# A nanobody against a MarR family regulator

The binder covered a mostly helical surface of its target, a MarR family transcriptional regulator from Methanobrevibacter. Aromatic and aliphatic side chains lay there among acidic and basic ones, with a few loop residues completing the site.

Target sequence: MVKMGVGEEKDIFDEMSLILLMYNISQNGIKFARLKSKELTNIRECYYLLKIYYSERELSQEDICDIFCQSKGTVAKTLRKLEDKGYIERIINKDNRRKYILKLTKKGDELIPVLKREADHWHNAVGLAEVSEETMDVIRTVARKSYNLVNE

Starting nanobody (VHH): QVQLVESGGGLVQAGGSLRLSCAASGRTVSTRDLGWFRRAPGKEREFVATIGPKGDYTFYTDSVKGRFTISRDHAKNTVSLQMNSLRPEDTAVYYCAALRLFSFGYGANQVEYWGQGTRVTVSA

Folding the sequences together gives this model.
């Protein structure tokens, strides 16, 4: 318990900025998912798998770099981990032999519903499922502006 | 860009069955999770069931498990909800929904496109 001072008793979450709160929520969601499985080691692995799964088009490593605004080294390292775990494979791009097309393996496809079930469980348990559309729109606006600032 | 049109709502007695259908059209429909939500009088929309873009997984809220079955016809771009053993508490407006492309969870805030809704009334 935080000791009472002049005014009111507060815990650490009362003192956090919005960005620190969002960071904590995201990290705890990953920790929650990992308590039952050690299949993925970081949030980047989850997002790369989902992006490939839901993409309307074939994606290259360069596409992943652009989409997530991450360095070639970071992306290559994460994709190698996913490939070593058997979740993705790389296929030679017929139009550009210096690029590979990323596809989910059967094992990767089968992981998707597991990730979504755990995410739904988390969302319900912490109240994320009840966040209003108005609040979501504010967050989307901030996300778009932050993305644009670093990619101009 | 995605249009969803529900049909099949109506009045049914408790213990009866009803089949809802949703015609989905537009860009990205084939790659989305599709599903059903419902809104009882005086309440917020709540999740009922979803089905993945490949039909390879389904999820149901606990209160409808074993009674409702969601299915998807990729050739016709339709999603259906077979509702059996209906109860008065299933009375609601039922909405077809297309979830956001990278959605986690099945709260209403994960829905990008809604249908107009179809009313289901279950009488005692």
């Amino acid at each position: 318990m935080v000791k009472m001072g002049v005014g009111e008793e507060k815990d650490i979450f009362d003192e956090m900025s919005l960005i620190l709160l969002m960071y904590n929520i995201s990290q705890n969601g990953i920790k929650f998912a990992r308590l039952k499985s050690k299949e993925l080691t970081n949030i980047r692995e989850c997002y790369y798998l989902l992006k490939i799964y839901y993409s309307e088009r074939e994606l290259s490593q360069e596409d992943i770099c652009d989409i997530f605004c991450q360095s070639k080294g970071t992306v290559a390292k994460t994709l190698r981990k996913l490939e070593d775990k058997g979740y993705i494979e790389r296929i030679i791009n017929k139009d550009n032999r210096r690029k590979y097309i990323l596809k989910l393996t059967k094992k990767g496809d089968e992981l998707i519903p597991v990730l979504k079930r755990e995410a739904d469980h988390w969302h319900n348990a912490v109240g994320l499922a009840e966040v209003s559309e108005e609040t979501m729109d504010v967050i989307r606006t901030v996300a778009r502006k932050s993305y644009n600032l670093v990619n101009e | 860009q995605v249009q969803l049109v529900e049909s099949g709502g109506g009045l049914v007695q408790a213990g009866g069955s009803l089949r809802l259908s949703c015609a989905a059209s537009g860009r990205t429909v084939s790659t989305r999770d599709l599903g059903w939500f419902r809104r009882a009088p005086g309440k917020e929309r709540e999740f009922v069931a979803t089905i993945g873009p490949k039909g390879d997984y389904t999820f149901y809220t606990d209160s409808v498990k074993g009674r409702f079955t969601i299915s998807r016809d990729h050739a016709k771009n339709t999603v259906s909800l077979q509702m059996n053993s209906l109860r008065p508490e299933d009375t609601a407006v039922y909405y077809c929904a297309a979830l956001r492309l990278f959605s986690f969870g099945y709260g209403a805030n994960q829905v990008e496109y809604w249908g107009q809704g179809t009313r289901v009334t279950v009488s005692a």

Residues are numbered sequentially along each chain, not by an antibody scheme. Nothing was measured in a lab: all structures and outcomes were computed predictions.

All three binding loops reached the target at the start. CDR1 met the target's Tyr54, Glu56 and Lys116, CDR2 lay around its Tyr53 and Pro113, and CDR3 stretched from its Leu50 to its Asp120 and Met136. Each mutant was built on the running best, initially this starting design.

## CDR3 from the target's Arg140 to its Leu50

With Arg100Lys, the binder likely ranked alongside the running best in predicted binding. The arginine had formed a salt bridge with the target's Glu133 while sitting near the like charge of its Arg140. Lysine lost the bridge and kept that neighbour, which suggested that the bridge contributed little. Arginine stayed.

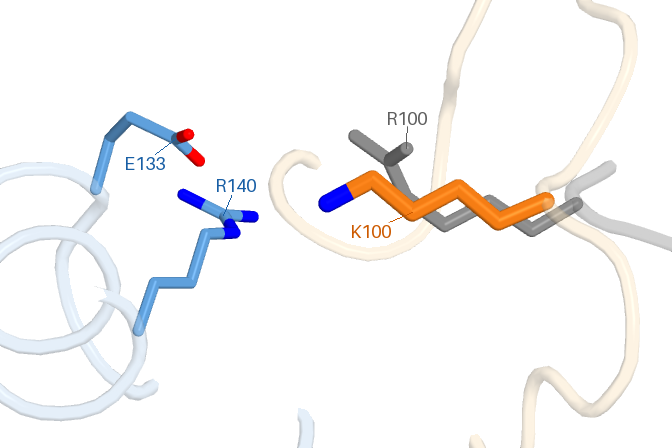
Arg100Lys near the target's Glu133 and Arg140, with the old side chain gray, the new one orange and target residues blue. Only one of the repeated predictions is pictured each time, with dashes for its possible hydrogen bonds; only those that persist from model to model count as bonds in the text.

Predicted binding strength for the Leu101Pro mutant seemed higher than for the running best, and the edit was kept. Leucine had only grazed the target's Tyr54, whereas proline rested against it. Proline rings pair well with aromatic side chains, and the restricted backbone may also have steadied CDR3.

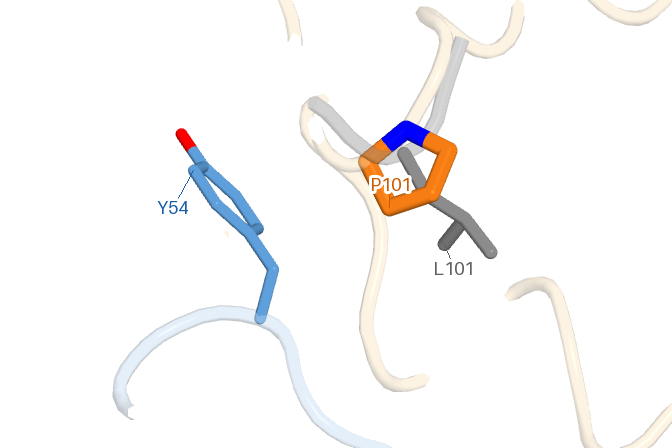
Leu101Pro beside the target's Tyr54.

Under Phe102Tyr, interaction with the target was expected to be unaffected, so phenylalanine remained. It had touched the target's Leu50 and Phe68. Tyrosine kept the first contact, gave up the second, and both touched and hydrogen-bonded to the target's Lys51, apparently an even trade.

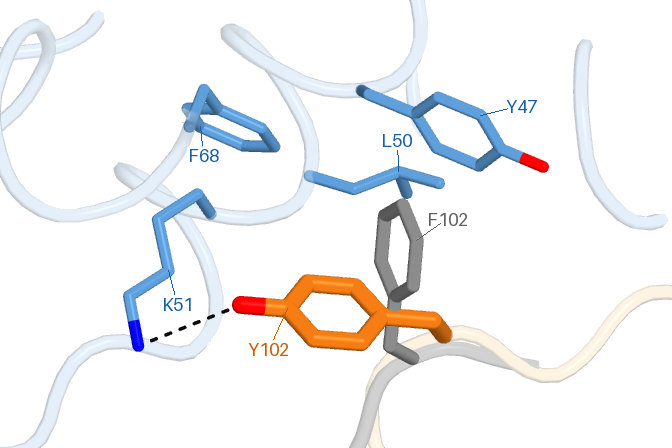
Phe102Tyr among the target's Tyr47, Leu50, Lys51 and Phe68.

## CDR1 and CDR2 around the target's Tyr54

With Arg32Gln in CDR1, the binder was predicted to rank level with the running best, and the edit was dropped. Arginine had only brushed the target's Tyr54, and glutamine found no lasting partner. A hydrogen bond from the binder's Ser103 to the target's Lys116 disappeared without evident cost.

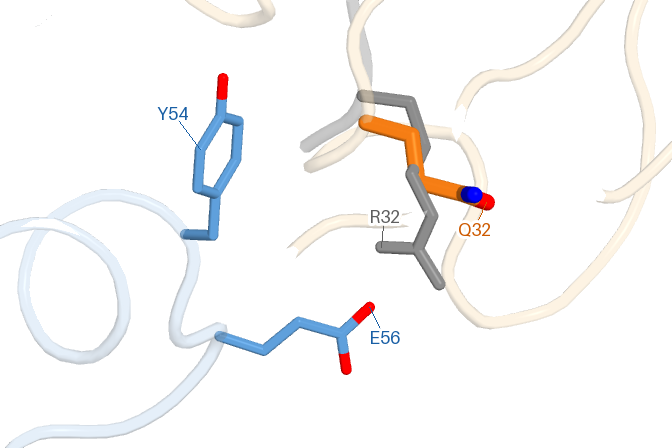
Arg32Gln with the target's Tyr54 and Glu56.

Computed binding strength for the Asp33Ile mutant was lower than for the running best, so aspartate stayed. This CDR1 residue had lain against the target's Tyr54, hydrogen-bonded to it, and formed a salt bridge with the target's Lys116. Isoleucine preserved only the packing. Other contacts shifted, with the binder's Pro101 leaving the target's Tyr54 and CDR3 gaining backbone hydrogen bonds, but the missing carboxylate was the simplest explanation.

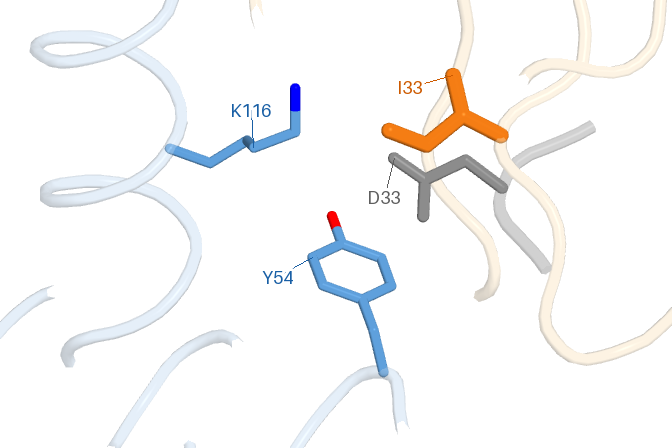
Asp33Ile with the target's Tyr54 and Lys116.

Under Gly52Leu in CDR2, interaction with the target was predicted to be favoured, and this mutant became the running best. Glycine had made no stable contact, while leucine reached the target's Pro113. Covering that nonpolar ring probably outweighed the polar contacts lost nearby, including the salt bridge from the binder's Lys54 to the target's Asp109. The backbone of that lysine also gained a hydrogen bond to the target's Tyr53.

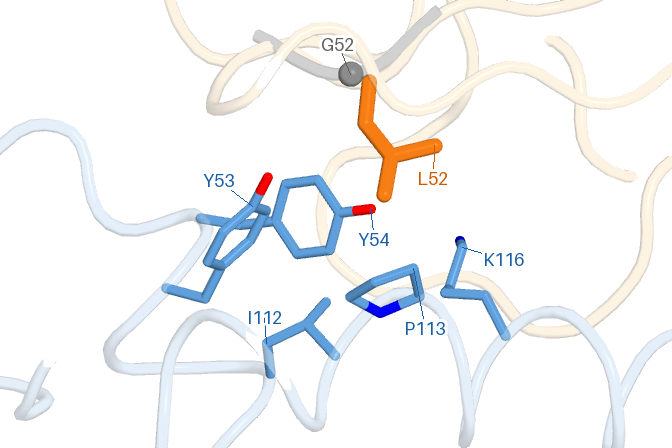
Gly52Leu among the target's Tyr53, Tyr54, Ile112, Pro113 and Lys116.

With Thr31Arg in CDR1, the modelled binder ranked alongside the running best, and threonine was retained. Both side chains leaned on the target's Glu56. Despite the opposite charges, no salt bridge appeared.

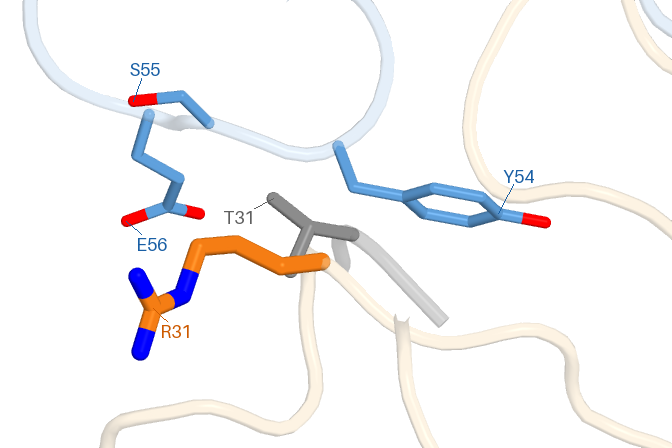
Thr31Arg beside the target's Tyr54, Ser55 and Glu56.

## CDR3 on the helices, and the flank of CDR1

Predicted binding for the Gly105Lys mutant seemed weaker than for the running best, and the edit was discarded. This CDR3 glycine had skimmed the target's Ala119, Asp120 and His123. Lysine pressed against the target's His123, Leu128 and Ala129 and hydrogen-bonded to the Leu128 backbone. Meanwhile, the binder's Phe104 lost its contact with that histidine, and the binder's Asn109 its bond to that backbone. The long side chain may thus have displaced more useful interactions.

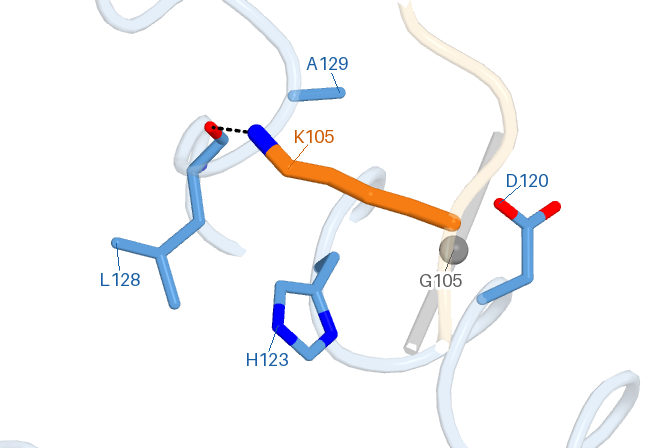
Gly105Lys with the target's Asp120, His123, Leu128 and Ala129.

Under Arg32Asn in CDR1, the computed interaction was essentially unchanged, and arginine stayed. Neither residue held on to the target, consistent with the earlier tolerance of glutamine. A new hydrogen bond from the binder's Tyr57 to the target's Asp109 brought no clear benefit.

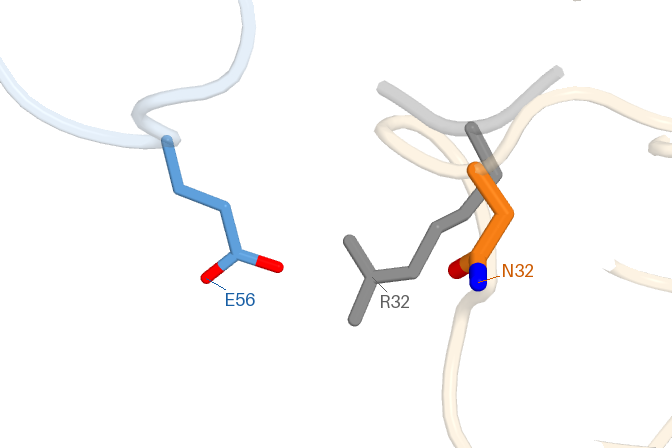
Arg32Asn with the target's Glu56.

With Phe102Leu in CDR3, the binder was predicted to rank above the running best, and the edit was carried forward. In the running best, phenylalanine had touched the target's Tyr47, Leu50, Lys51 and Phe68, and leucine kept all but the first. Elsewhere, the binder's Phe104 gained a backbone-to-backbone hydrogen bond with the target's Asp120, and the binder's Thr31 bonded to the target's Tyr54 backbone. The binder's Lys54 regained its salt bridge as Arg100 lost its own. A smaller hydrophobic side chain may have let the loops settle more snugly.

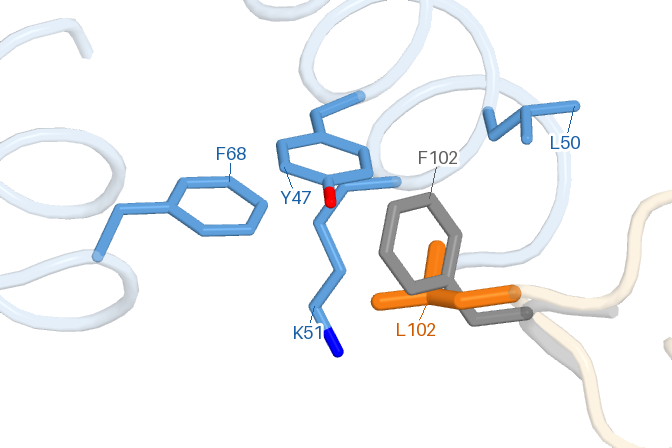
Phe102Leu among the target's Tyr47, Leu50, Lys51 and Phe68.

Modelled binding strength for the Tyr106Ile mutant fell below that of the running best, so this CDR3 tyrosine remained. It had lain across the target's Lys116 and Asp120. Isoleucine kept the packing and backbone hydrogen bond with the aspartate but missed the lysine, and the new hydrogen bonds of the binder's Thr31 and Phe104 vanished. A broad ring probably spanned this surface better than a short, branched chain.

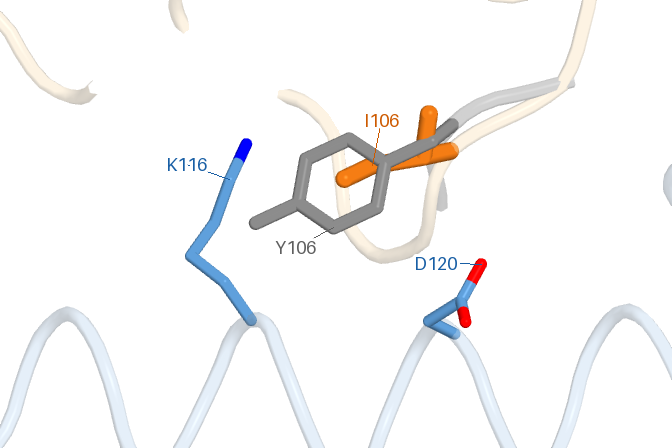
Tyr106Ile beside the target's Lys116 and Asp120.

## CDR1 and CDR2 at the target's Glu56 and Pro113

Under Thr28His in CDR1, interaction with the target was predicted to stay about the same, and the edit was not kept. Threonine had rested on the target's Glu56, and histidine added side-chain and backbone hydrogen bonds to it. These may have done little more than replace bonds to water.

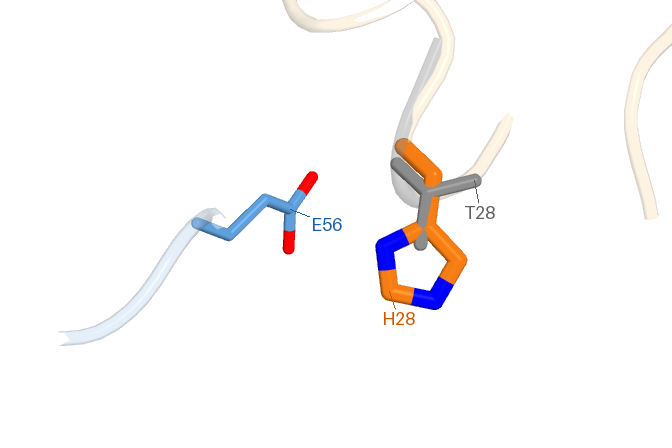
Thr28His beside the target's Glu56.

With Tyr57Asn in CDR2, the binder likely matched the running best in predicted binding, and tyrosine stayed. Both residues touched the target's Pro113, so the ring appeared dispensable at this stage. The salt bridge from the binder's Arg100 to the target's Glu133 returned without a net gain.

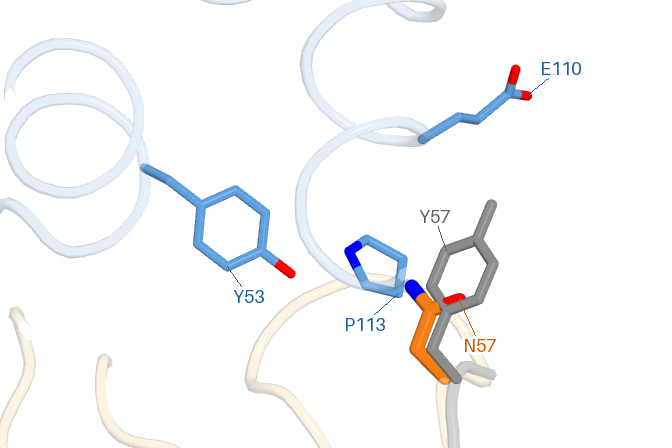
Tyr57Asn with the target's Tyr53, Glu110 and Pro113.

## CDR3 and CDR1 near the target's Lys51, Arg140 and Glu56

Expected binding strength for the Leu102Tyr mutant was lower than for the running best, so leucine remained. Tyrosine still touched the target's Leu50 and Lys51 and hydrogen-bonded to the latter, but lost the target's Phe68. The bonds that the binder's Thr31, Lys54 and Phe104 had gained with leucine also went. The result agreed with the earlier mutants here: the two aromatics were about equal, and leucine ranked above both.

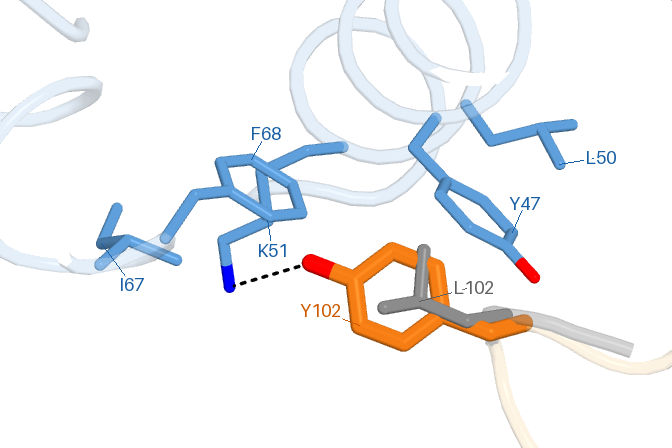
Leu102Tyr among the target's Tyr47, Leu50, Lys51, Ile67 and Phe68.

Under Arg100Trp in CDR3, interaction with the target was predicted to be disfavoured, and arginine stayed. Tryptophan replaced a like-charge approach to the target's Arg140 with packing against it, so the local contacts did not explain the result. Its bulk may have shifted the binder, whose Thr31, Lys54 and Phe104 again lost those same bonds, although others formed.

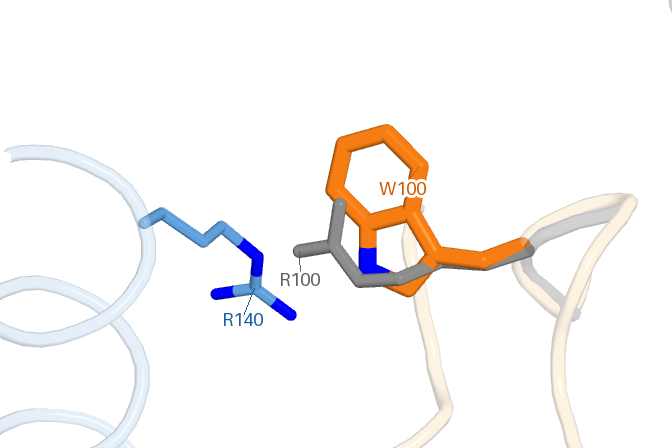
Arg100Trp beside the target's Arg140.

With Thr31Ala in CDR1, the binder was computed to rank alongside the running best, and the edit was set aside. Alanine still touched the target's Glu56 but had no hydroxyl to bond with the target's Tyr54 backbone. Losing that bond alone was therefore unlikely to explain the earlier declines.

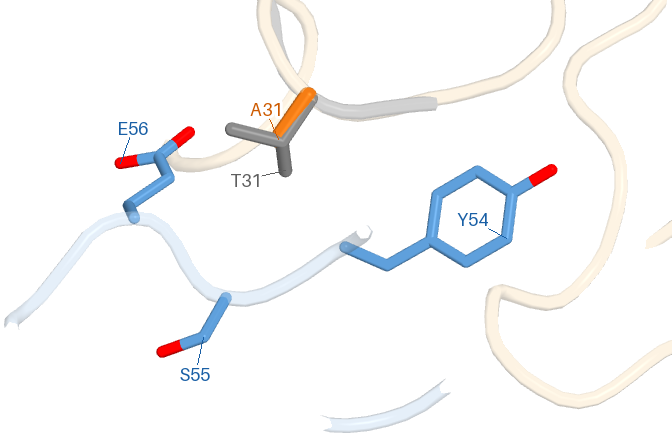
Thr31Ala beside the target's Tyr54, Ser55 and Glu56.

## The whole interface

The best design overall carried Gly52Leu/Leu101Pro/Phe102Leu. It ranked far above the start in predicted binding, and its interface was modelled with confidence.

Final sequence: QVQLVESGGGLVQAGGSLRLSCAASGRTVSTRDLGWFRRAPGKEREFVATILPKGDYTFYTDSVKGRFTISRDHAKNTVSLQMNSLRPEDTAVYYCAALRPLSFGYGANQVEYWGQGTRVTVSA

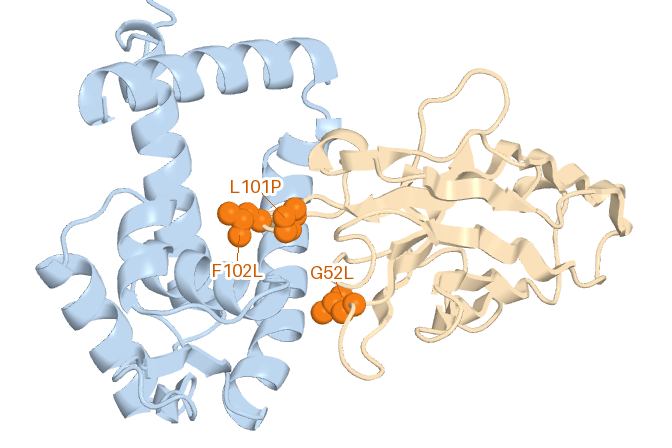
The final complex, with the target pale blue, the binder pale orange and the side chains that differ from the start as orange spheres.

The predictions favoured nonpolar side chains of moderate size at three binder positions: Leu52 on the target's Pro113, Pro101 on its Tyr54, and Leu102 among its Leu50, Lys51 and Phe68. They also favoured keeping the binder's Asp33, whose carboxylate engaged the target's Tyr54 and Lys116, and the binder's aromatic Tyr106 across the target's Lys116 and Asp120. The binder's Ser103, Phe104 and Asn109 made contacts too, but were never varied.

Binder positions 28, 31, 32 and 57 tolerated the replacements tried, and position 100 accepted either arginine or lysine. The choices to avoid were isoleucine at 33 or 106, tryptophan at 100, an aromatic ring in place of leucine at 102, and lysine in place of glycine at 105. On this surface, the predictions favoured well-fitted nonpolar packing over added side-chain hydrogen bonds.